Side-chain swaps in a minibinder against a fungal thioredoxin-like protein

The target was a thioredoxin-like protein from Agaricomycetes, possibly one domain of a longer protein. Its site combined a short helix and its flanking loops, a loop tryptophan, and part of the amino-terminal region.

Target sequence: MNAILLRQAFRQTSRKANALTFQPVHSHRNALASAWQTANRSAGFRSSSVSKQQFLNASQEDFKKAISKEDSVVLVDFYADWCGPCKMLSPILEKLTDESADCRTGSGREVDLVTIDTDAHGELAAKYQVTALPTVIAFKDGEPADKFRGALPESEVRKFLERL

Starting minibinder, 86 residues: PSSRIDIEEARRELRRILDEMRRYPGREGFDEGFRRVMRIFERLLEEFDDDPVVKTYAALLRGAHAAGAQKSFEKLLQRFIELLAQ

This is the structural model for those sequences.
Amino acid sequence: MNAILLRQAFRQTSRKANALTFQPVHSHRNALASAWQTANRSAGFRSSSVSKQQFLNASQEDFKKAISKEDSVVLVDFYADWCGPCKMLSPILEKLTDESADCRTGSGREVDLVTIDTDAHGELAAKYQVTALPTVIAFKDGEPADKFRGALPESEVRKFLERL
Amino acid sequence: PSSRIDIEEARRELRRILDEMRRYPGREGFDEGFRRVMRIFERLLEEFDDDPVVKTYAALLRGAHAAGAQKSFEKLLQRFIELLAQ
């Protein structure tokens, strides 16, 4: 009942029919991702041609593009400038996702970073039910795969990545 | 049972509080505005149990207030009021 009125807030950021079923709408998305992957193969080496990416203070459009990238895990860091622990975590995430970093997930994927300023994108934070800052959500194949809340030391962030 | 009147009352009161905070900036006004806003959010959470939008904005507003970030608080509150109007 309360979802009727407040669900209107999600309509402007979400696509049609996403609330009808929670079954992973895998087939349509995977087909598009496969087409993108095929075009990238023309370069002769697929997995090594995908560069690490960082989208700091990302737009909603950058967020959507980043999480749809195949063969990567995308860390989405929900933060705010007033959040002290966020300032402790952000440099760690930037270090581990820097182009020069030799950091991969436990399944061998590259790790990308998107940071979302919740002062500017509270609706996106609400879509992913963020109730504490920082919250980091790992996206794998366009879908949330795992998350953690609060500032973690680098060793714990690396353990989180090992599970992905 | 829904209470659409409660939502409209909440929106109008939140707007009034926001306008007062912007007109009379300062720590005492910020703290009073925060208390009034959070009382409304408590009622919203009681009426609309487990709504992720209300829960997220409540958490962000509490964090901004605890940090003394009045401009961020006002920005978040403005966005929440706009969401309620949709």
């Amino acid at each position: 009942m309360n979802a009727i009125l407040l669900r209107q807030a999600f309509r402007q950021t979400s696509r049609k029919a996403n609330a009808l079923t929670f079954q992973p709408v895998h087939s349509h998305r995977n087909a598009l991702a496969s087409a993108w992957q095929t075009a990238n193969r023309s370069a002769g080496f697929r997995s090594s041609s995908v560069s690490k990416q960082q989208f700091l203070n990302a737009s909603q459009e950058d967020f959507k593009k980043a999480i749809s990238k195949e063969d990567s895990v995308v860390l989405v860091d929900f933060y705010a400038d007033w959040c002290g622990p966020c300032k402790m975590l952000s440099p760690i995430l930037e270090k581990l996702t820097d182009e020069s970093a030799d950091c991969r997930t436990g399944s061998g994927r590259e790790v990308d970073l998107v940071t979302i300023d919740t002062d500017a994108h509270g609706e996106l934070a609400a879509k992913y039910q963020v109730t504490a800052l920082p919250t980091v959500i790992a996206f794998k194949d366009g879908e949330p795969a795992d998350k953690f809340r609060g500032a973690l030391p680098e060793s714990e962030v690396r353990k989180f990545l090992e599970r992905l | 049972p829904s209470s659409r009147i409660d939502i409209e009352e909440a929106r109008r009161e939140l707007r009034r509080i926001l306008d007062e905070m912007r007109r009379y900036p300062g720590r005492e006004g910020f703290d009073e505005g925060f208390r009034r806003v959070m009382r409304i959010f408590e009622r919203l959470l009681e009426e609309f149990d487990d709504d992720p939008v209300v829960k997220t904005y409540a958490a962000l507003l509490r964090g901004a207030h605890a940090a003394g970030a009045q401009k961020s608080f006002e920005k978040l509150l403005q966005r929440f009021i706009e969401l309620l109007a949709q």

The structures and binding effects described here were all computed, never measured. Residues belong to the binder unless labelled as the target's.

At the start, binder helix 3 ran along the target stretch from T118 to L133 and reached target W82. Helix 4 faced the acidic target residues D119 and E123. Each variant was made from the running best, initially this design, and compared with it.

1. The swaps were I7L, D51I and S72K. I7 in helix 1 had no lasting contact, loop residue D51 touched target L6, and S72 in helix 4 hydrogen-bonded to target D119. The variant was predicted to weaken binding greatly and was dropped. L7 reached target L6, I51 met target R7, and K72 touched target W82 while forming salt bridges with target D81 and D119. Y57, however, lost its hydrogen bond to the target E123 backbone. Salt bridges carry a cost in shedding water, and these may not have repaid the lost hydrogen bonds.

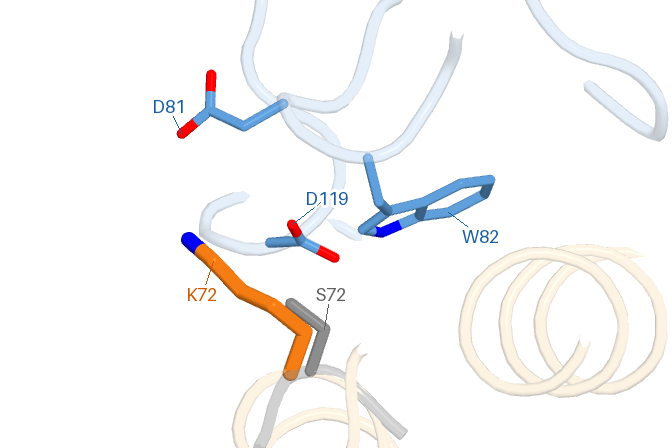
S72K beside target D81, W82 and D119, with the old side chain gray, the new one orange and target residues blue. Here and below, any dashes link polar atoms that lie close in one sampled model; only those that persist from model to model count as bonds in the text.

2. L60F in helix 3 was paired with L83I in helix 4. L60 had rested against target T118 and L133, and L83 against target E123. The pair was predicted to strengthen binding and became the running best. In a shifted pose, F60 kept the leucine's partners and added target A125, V130 and T131, while I83 stayed on target E123. The aromatic ring probably filled this largely nonpolar patch better, although neither swap was tried alone.

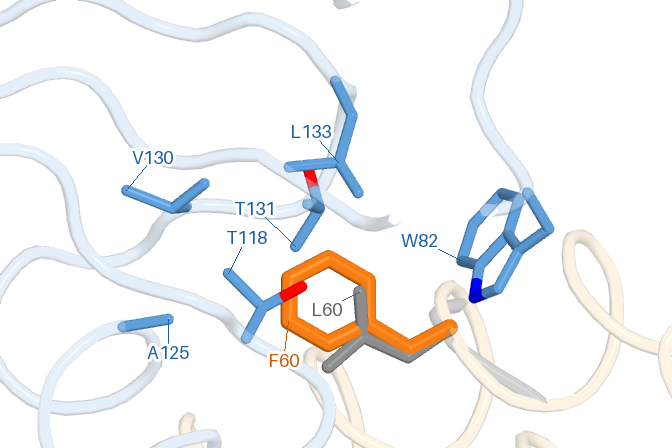
L60F among target T118, A125, V130, T131 and L133, with the old binder laid onto the new pose.

3. Helix 4 received K75R, L76N and I83Y. K75 had touched target D119 and A120, L76 target D119, and I83 target E123. Together they were predicted to destabilize the complex severely and were discarded. R75 formed a salt bridge and N76 a hydrogen bond with target D119, but Y83 found no regular partner, and the binder moved, breaking Y57's bond to the target backbone. New polar links apparently could not replace the earlier fit.

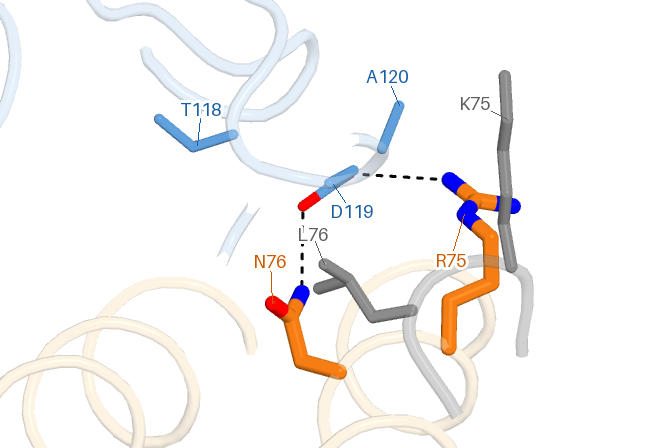
K75R and L76N beside target T118, D119 and A120.

4. S2P, S3P and D6S altered the binder's opening loop, where none of the old residues consistently met the target. Binding was predicted to stay about the same, and the running best stood. The new residues also stayed clear, though a shift brought I7 and D51 against target L5. These loop positions seemed to matter little.

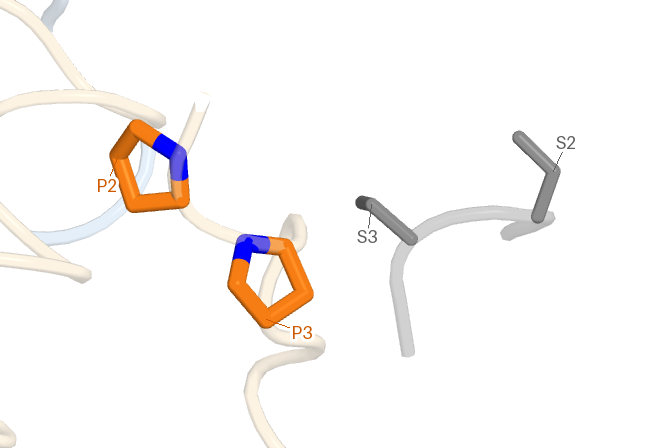
S2P and S3P, with the old binder laid onto the new pose and no target residue near enough to draw.

5. L76H and I83D replaced the helix 4 side chains lying against target D119 and E123, respectively. This was predicted to diminish binding sharply, and neither swap was kept. The binder could not be placed reliably. Aspartate may have been repelled by target E123, and histidine may have fitted less well than leucine.

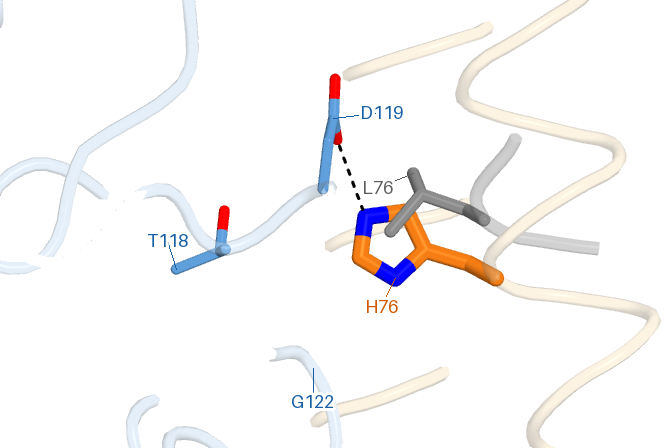
L76H near target T118, D119 and G122.

6. S72D and R79W changed the serine hydrogen-bonded to target D119 and the helix 4 arginine salt-bridged to target E123. The variant was predicted to weaken binding greatly and was set aside. Its position on the target was uncertain. Adding a negative charge and removing a positive one plausibly suited this acidic surface poorly.

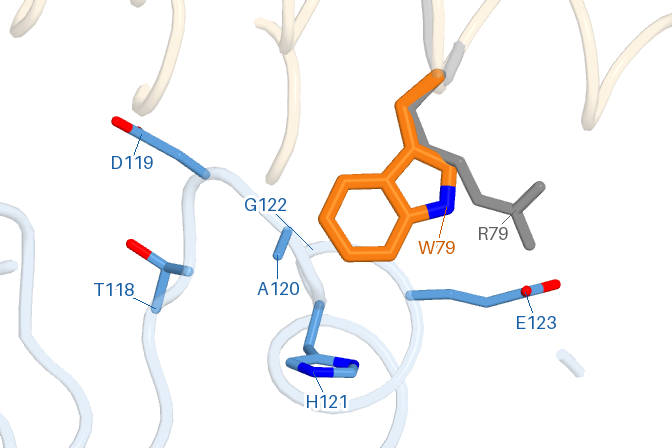
R79W near target D119, A120 and E123, with the variant laid onto the earlier pose.

7. P1I, A64L and I83M came together. P1 had no regular partner, A64 in helix 3 touched target W82, and I83 touched target E123. The combination was predicted to destabilize the complex strongly and was dropped. No dependable arrangement emerged, but leucine may have been too bulky where alanine had sat against the tryptophan.

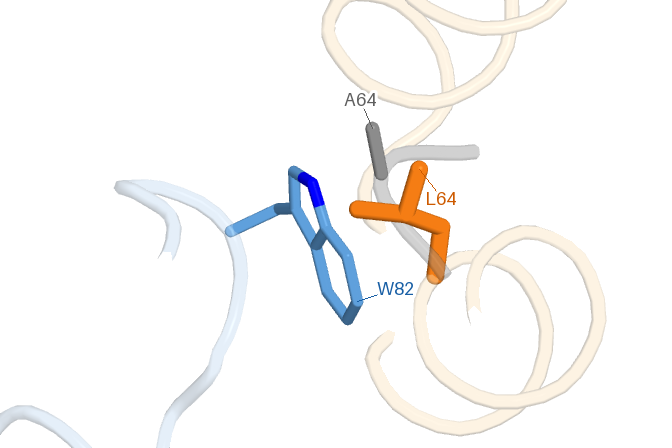
A64L beside target W82.

8. This variant carried S3P, A67L and L76N. S3 lay off the interface, A67 in helix 3 met target W82, and L76 met target D119. It was predicted to diminish binding greatly, leaving the running best unchanged. Its contacts could not be assigned with confidence. Since S3P had been tolerated in variant 4, bulk at 67 or polarity at 76 was the likelier cause.

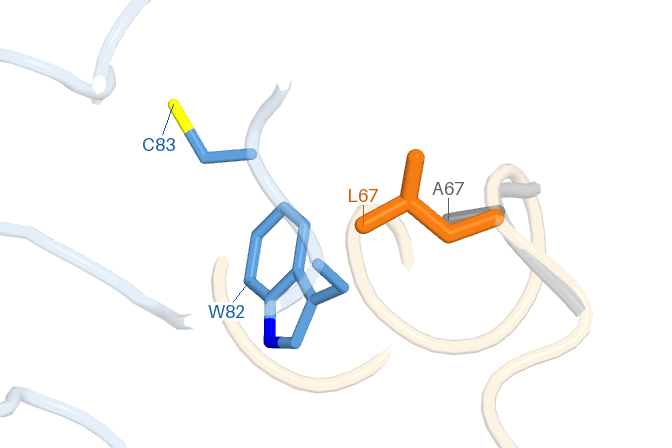
A67L near target W82 and C83, with the variant laid onto the earlier pose.

9. K55Y in helix 3 accompanied S72A. K55 had only grazed target T131, whereas S72 hydrogen-bonded to target D119. The swaps were predicted to weaken binding and were not retained. Y55 settled against target T131, but A72 only brushed the target, and in the shifted pose T56 lost its hydrogen bond to the target V130 backbone. The missing bonds probably outweighed the tyrosine's packing.

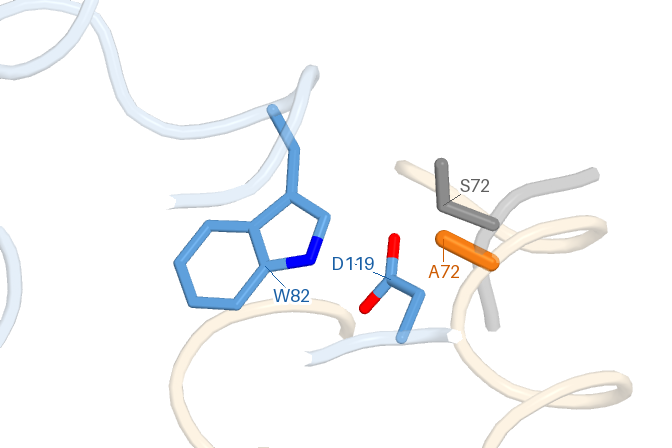
S72A beside target W82 and D119.

10. The swaps were S2Y, F48W and A64V. S2 had no persistent contact, loop residue F48 leaned on target L6, and A64 on target W82. They were predicted to destabilize the complex severely and were discarded. Although the binding geometry was unresolved, the result echoed variant 7 in suggesting little room at 64. The larger ring at 48 may also have contributed.

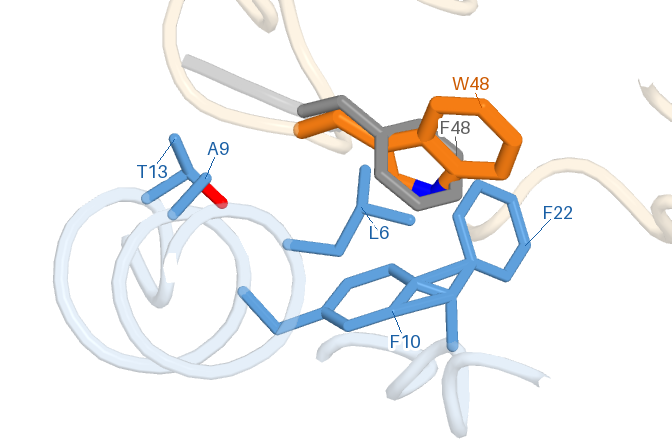
F48W near target L6, A9 and F10, with the variant laid onto the earlier pose.

11. E47R, P52R and Q86D were combined. E47 in helix 2 was off the interface, P52 in helix 3 skimmed target A126 and Q129, and terminal Q86 skimmed target E123. The variant was predicted to diminish binding and was dropped. R52 reached target N2 and Q129 and hydrogen-bonded to the target K127 backbone, while D86 met target Q8. The accompanying shift took I83 off target E123, so the new contacts may have come at the expense of a better seating.

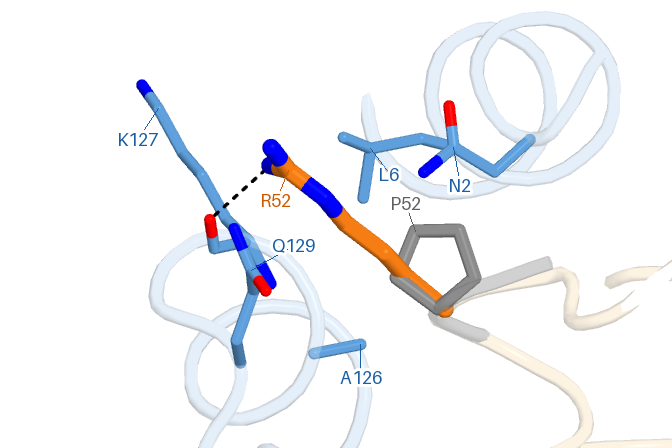
P52R near target N2, A126, K127 and Q129, with the old binder laid onto the new pose.

12. F34G and V37A in helix 2 joined E74Q in helix 4. None of the old residues had sustained contact with the target. This set was predicted to boost binding and became the running best, retaining F60 and I83. The new residues also stayed off the target, while the pose shifted and D51 left target L6. The contacts did not explain the gain; an indirect effect on the binder's helices was one possibility.

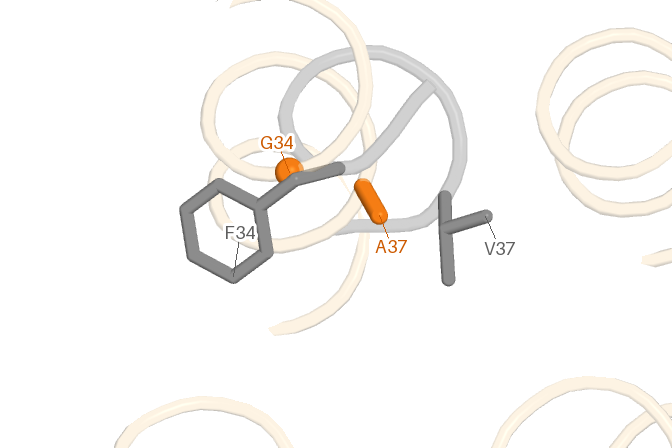
F34G and V37A, with no target residue near enough to draw.

13. Next came D50M, A59T and K75Q. Loop residue D50 had no regular partner, A59 in helix 3 touched target T131, and K75 touched target D119 and A120. They were predicted to weaken binding greatly and were not kept. T59 still met target T131, while Q75 retained only target D119. Losing lysine's fit and charge by the acidic loop, or crowding at 59, could have been responsible.

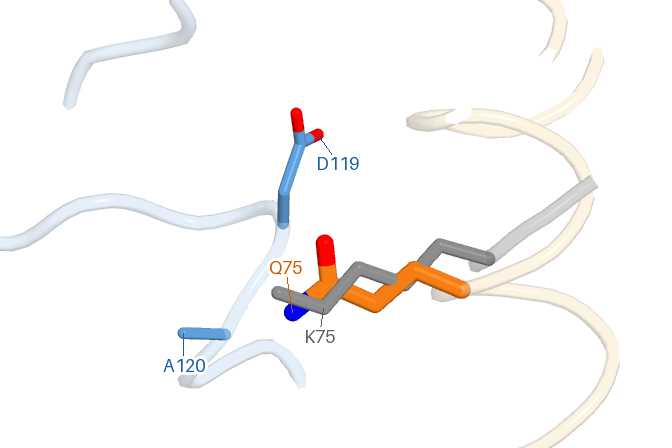
K75Q beside target D119 and A120.

14. A67L and A69M enlarged alanines in helix 3 and the following loop, both resting on target W82. The pair was predicted to diminish binding sharply, so the running best stood. Both new side chains still touched that tryptophan, and the contacts alone offered no explanation. As in variant 8, a small side chain may have allowed a closer approach.

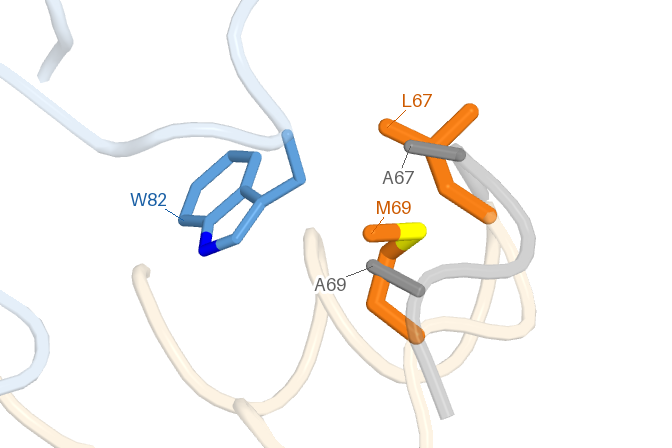
A67L and A69M beside target W82.

15. G63Y and A64V in helix 3 came with R79A. G63 had grazed target W82, A64 had rested on it, and R79 by now only brushed target E123. The variant was predicted to destabilize the complex greatly and was discarded. Y63 contacted target W82, A132 and L133, hydrogen-bonding to the last one's backbone, and V64 stayed on target W82. Yet T56 and Y57 both lost their bonds to the target backbone, suggesting that added bulk had levered helix 3 out of place.

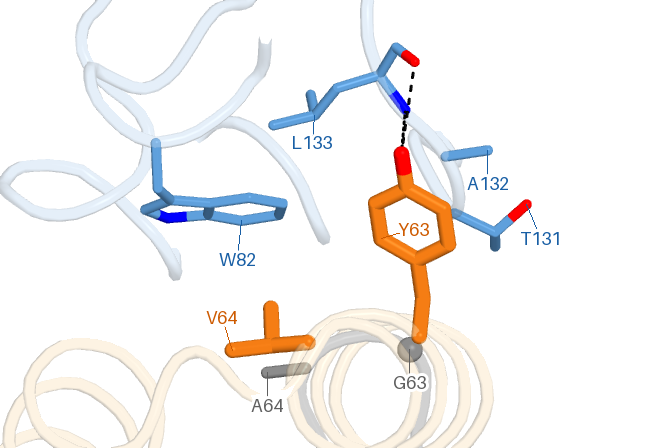
G63Y and A64V near target W82, A132 and L133, with the old binder laid onto the new pose.

16. Helix 4 received L76E and A85L. L76 had lain against target D119, while A85 had no lasting contact. These swaps were predicted to weaken binding severely and were dropped. No trustworthy placement was found. Glutamate was probably repelled by target D119 and, like asparagine and histidine earlier, gave up leucine's nonpolar surface.

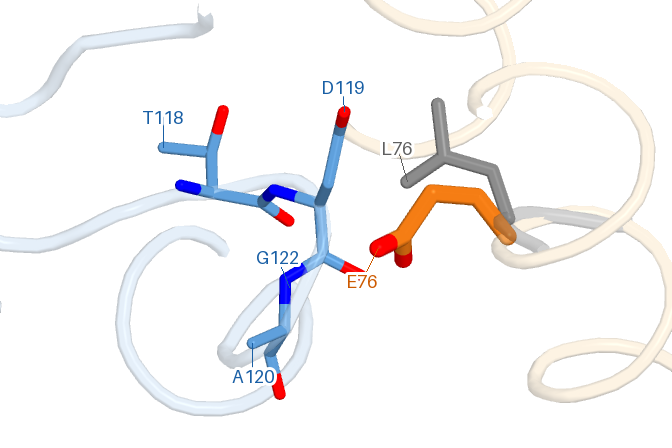
L76E near target T118, D119 and A120, with the variant laid onto the earlier pose.

17. D51S was paired with T56I. D51 had touched target L5, while T56 in helix 3 touched target A125 and A126 and hydrogen-bonded to the target V130 backbone. The pair was predicted to diminish binding greatly and was not retained. S51 lost contact, and I56 met target A126, V130 and T131 without the hydrogen bond. A59, F60 and A67 also lost packing. Removing threonine's hydroxyl likely mattered, though that swap was not isolated.

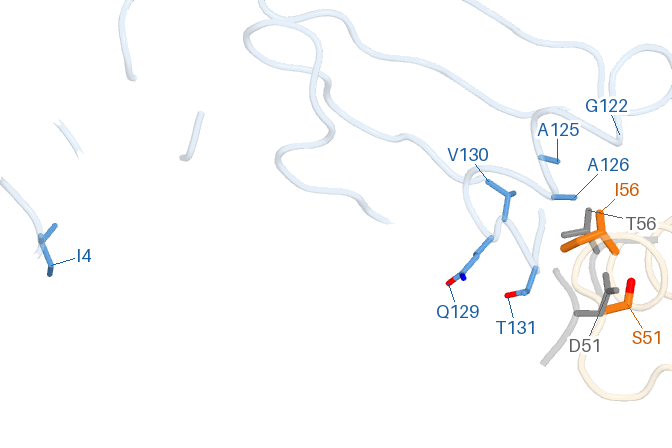
T56I and D51S with target I4, A125, A126, V130 and T131.

18. G63R and L84M replaced the glycine skimming target W82 and a helix 4 leucine with no regular partner. The variant was predicted to weaken binding, and the running best stood. R63 lay against target W82, while M84 stayed off the target. The contacts gave no clear cause, although, as in variant 15, a large residue at 63 may have been hard to accommodate.

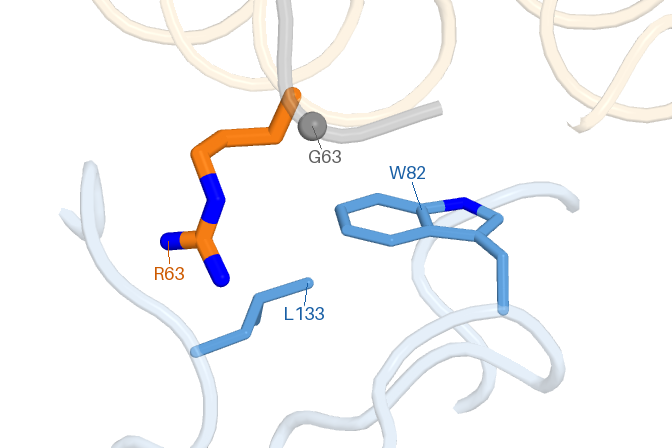
G63R beside target W82 and L133.

The overall best was variant 12, which carried F34G, V37A, L60F, E74Q and L83I. Together these swaps were predicted to strengthen binding relative to the start.

Final sequence: PSSRIDIEEARRELRRILDEMRRYPGREGFDEGGRRAMRIFERLLEEFDDDPVVKTYAAFLRGAHAAGAQKSFQKLLQRFIEILAQ

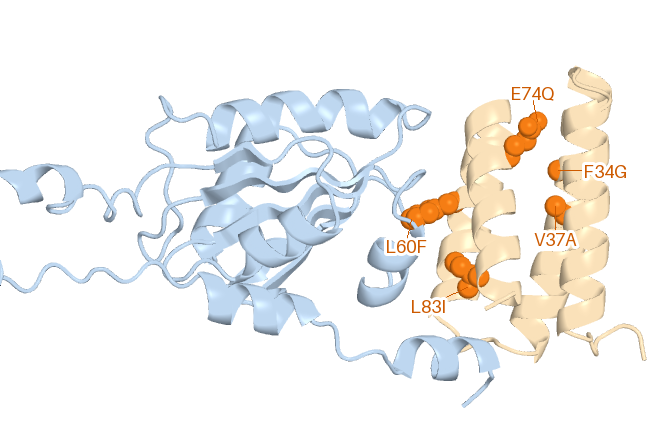
The final complex, with the target pale blue, the binder pale orange and side chains differing from the start as orange spheres.

The predictions favored an interface carried by binder helices 3 and 4. At position 60 they favored phenylalanine, introduced alongside I83, spreading over target T118, A125, V130, T131 and L133. Nearby, T56 and Y57 supplied hydrogen bonds to the target backbone at V130 and E123, and variants that lost either fared worse despite new contacts. Around target W82, the preference was for small residues: glycine at 63 and alanine at 64, 67 and 69.

Facing target D119 and E123, the favored set was a hydrogen-bonding serine at 72, lysine at 75, and nonpolar leucine and isoleucine at 76 and 83, with R79 retained nearby. Because swaps always came in groups, these position-level preferences remained inferences. The predictions argued against bulk beside target W82, acidic residues facing the target's acidic patch, polar replacements for L76, and extra contacts gained at the cost of hydrogen bonds to the target backbone.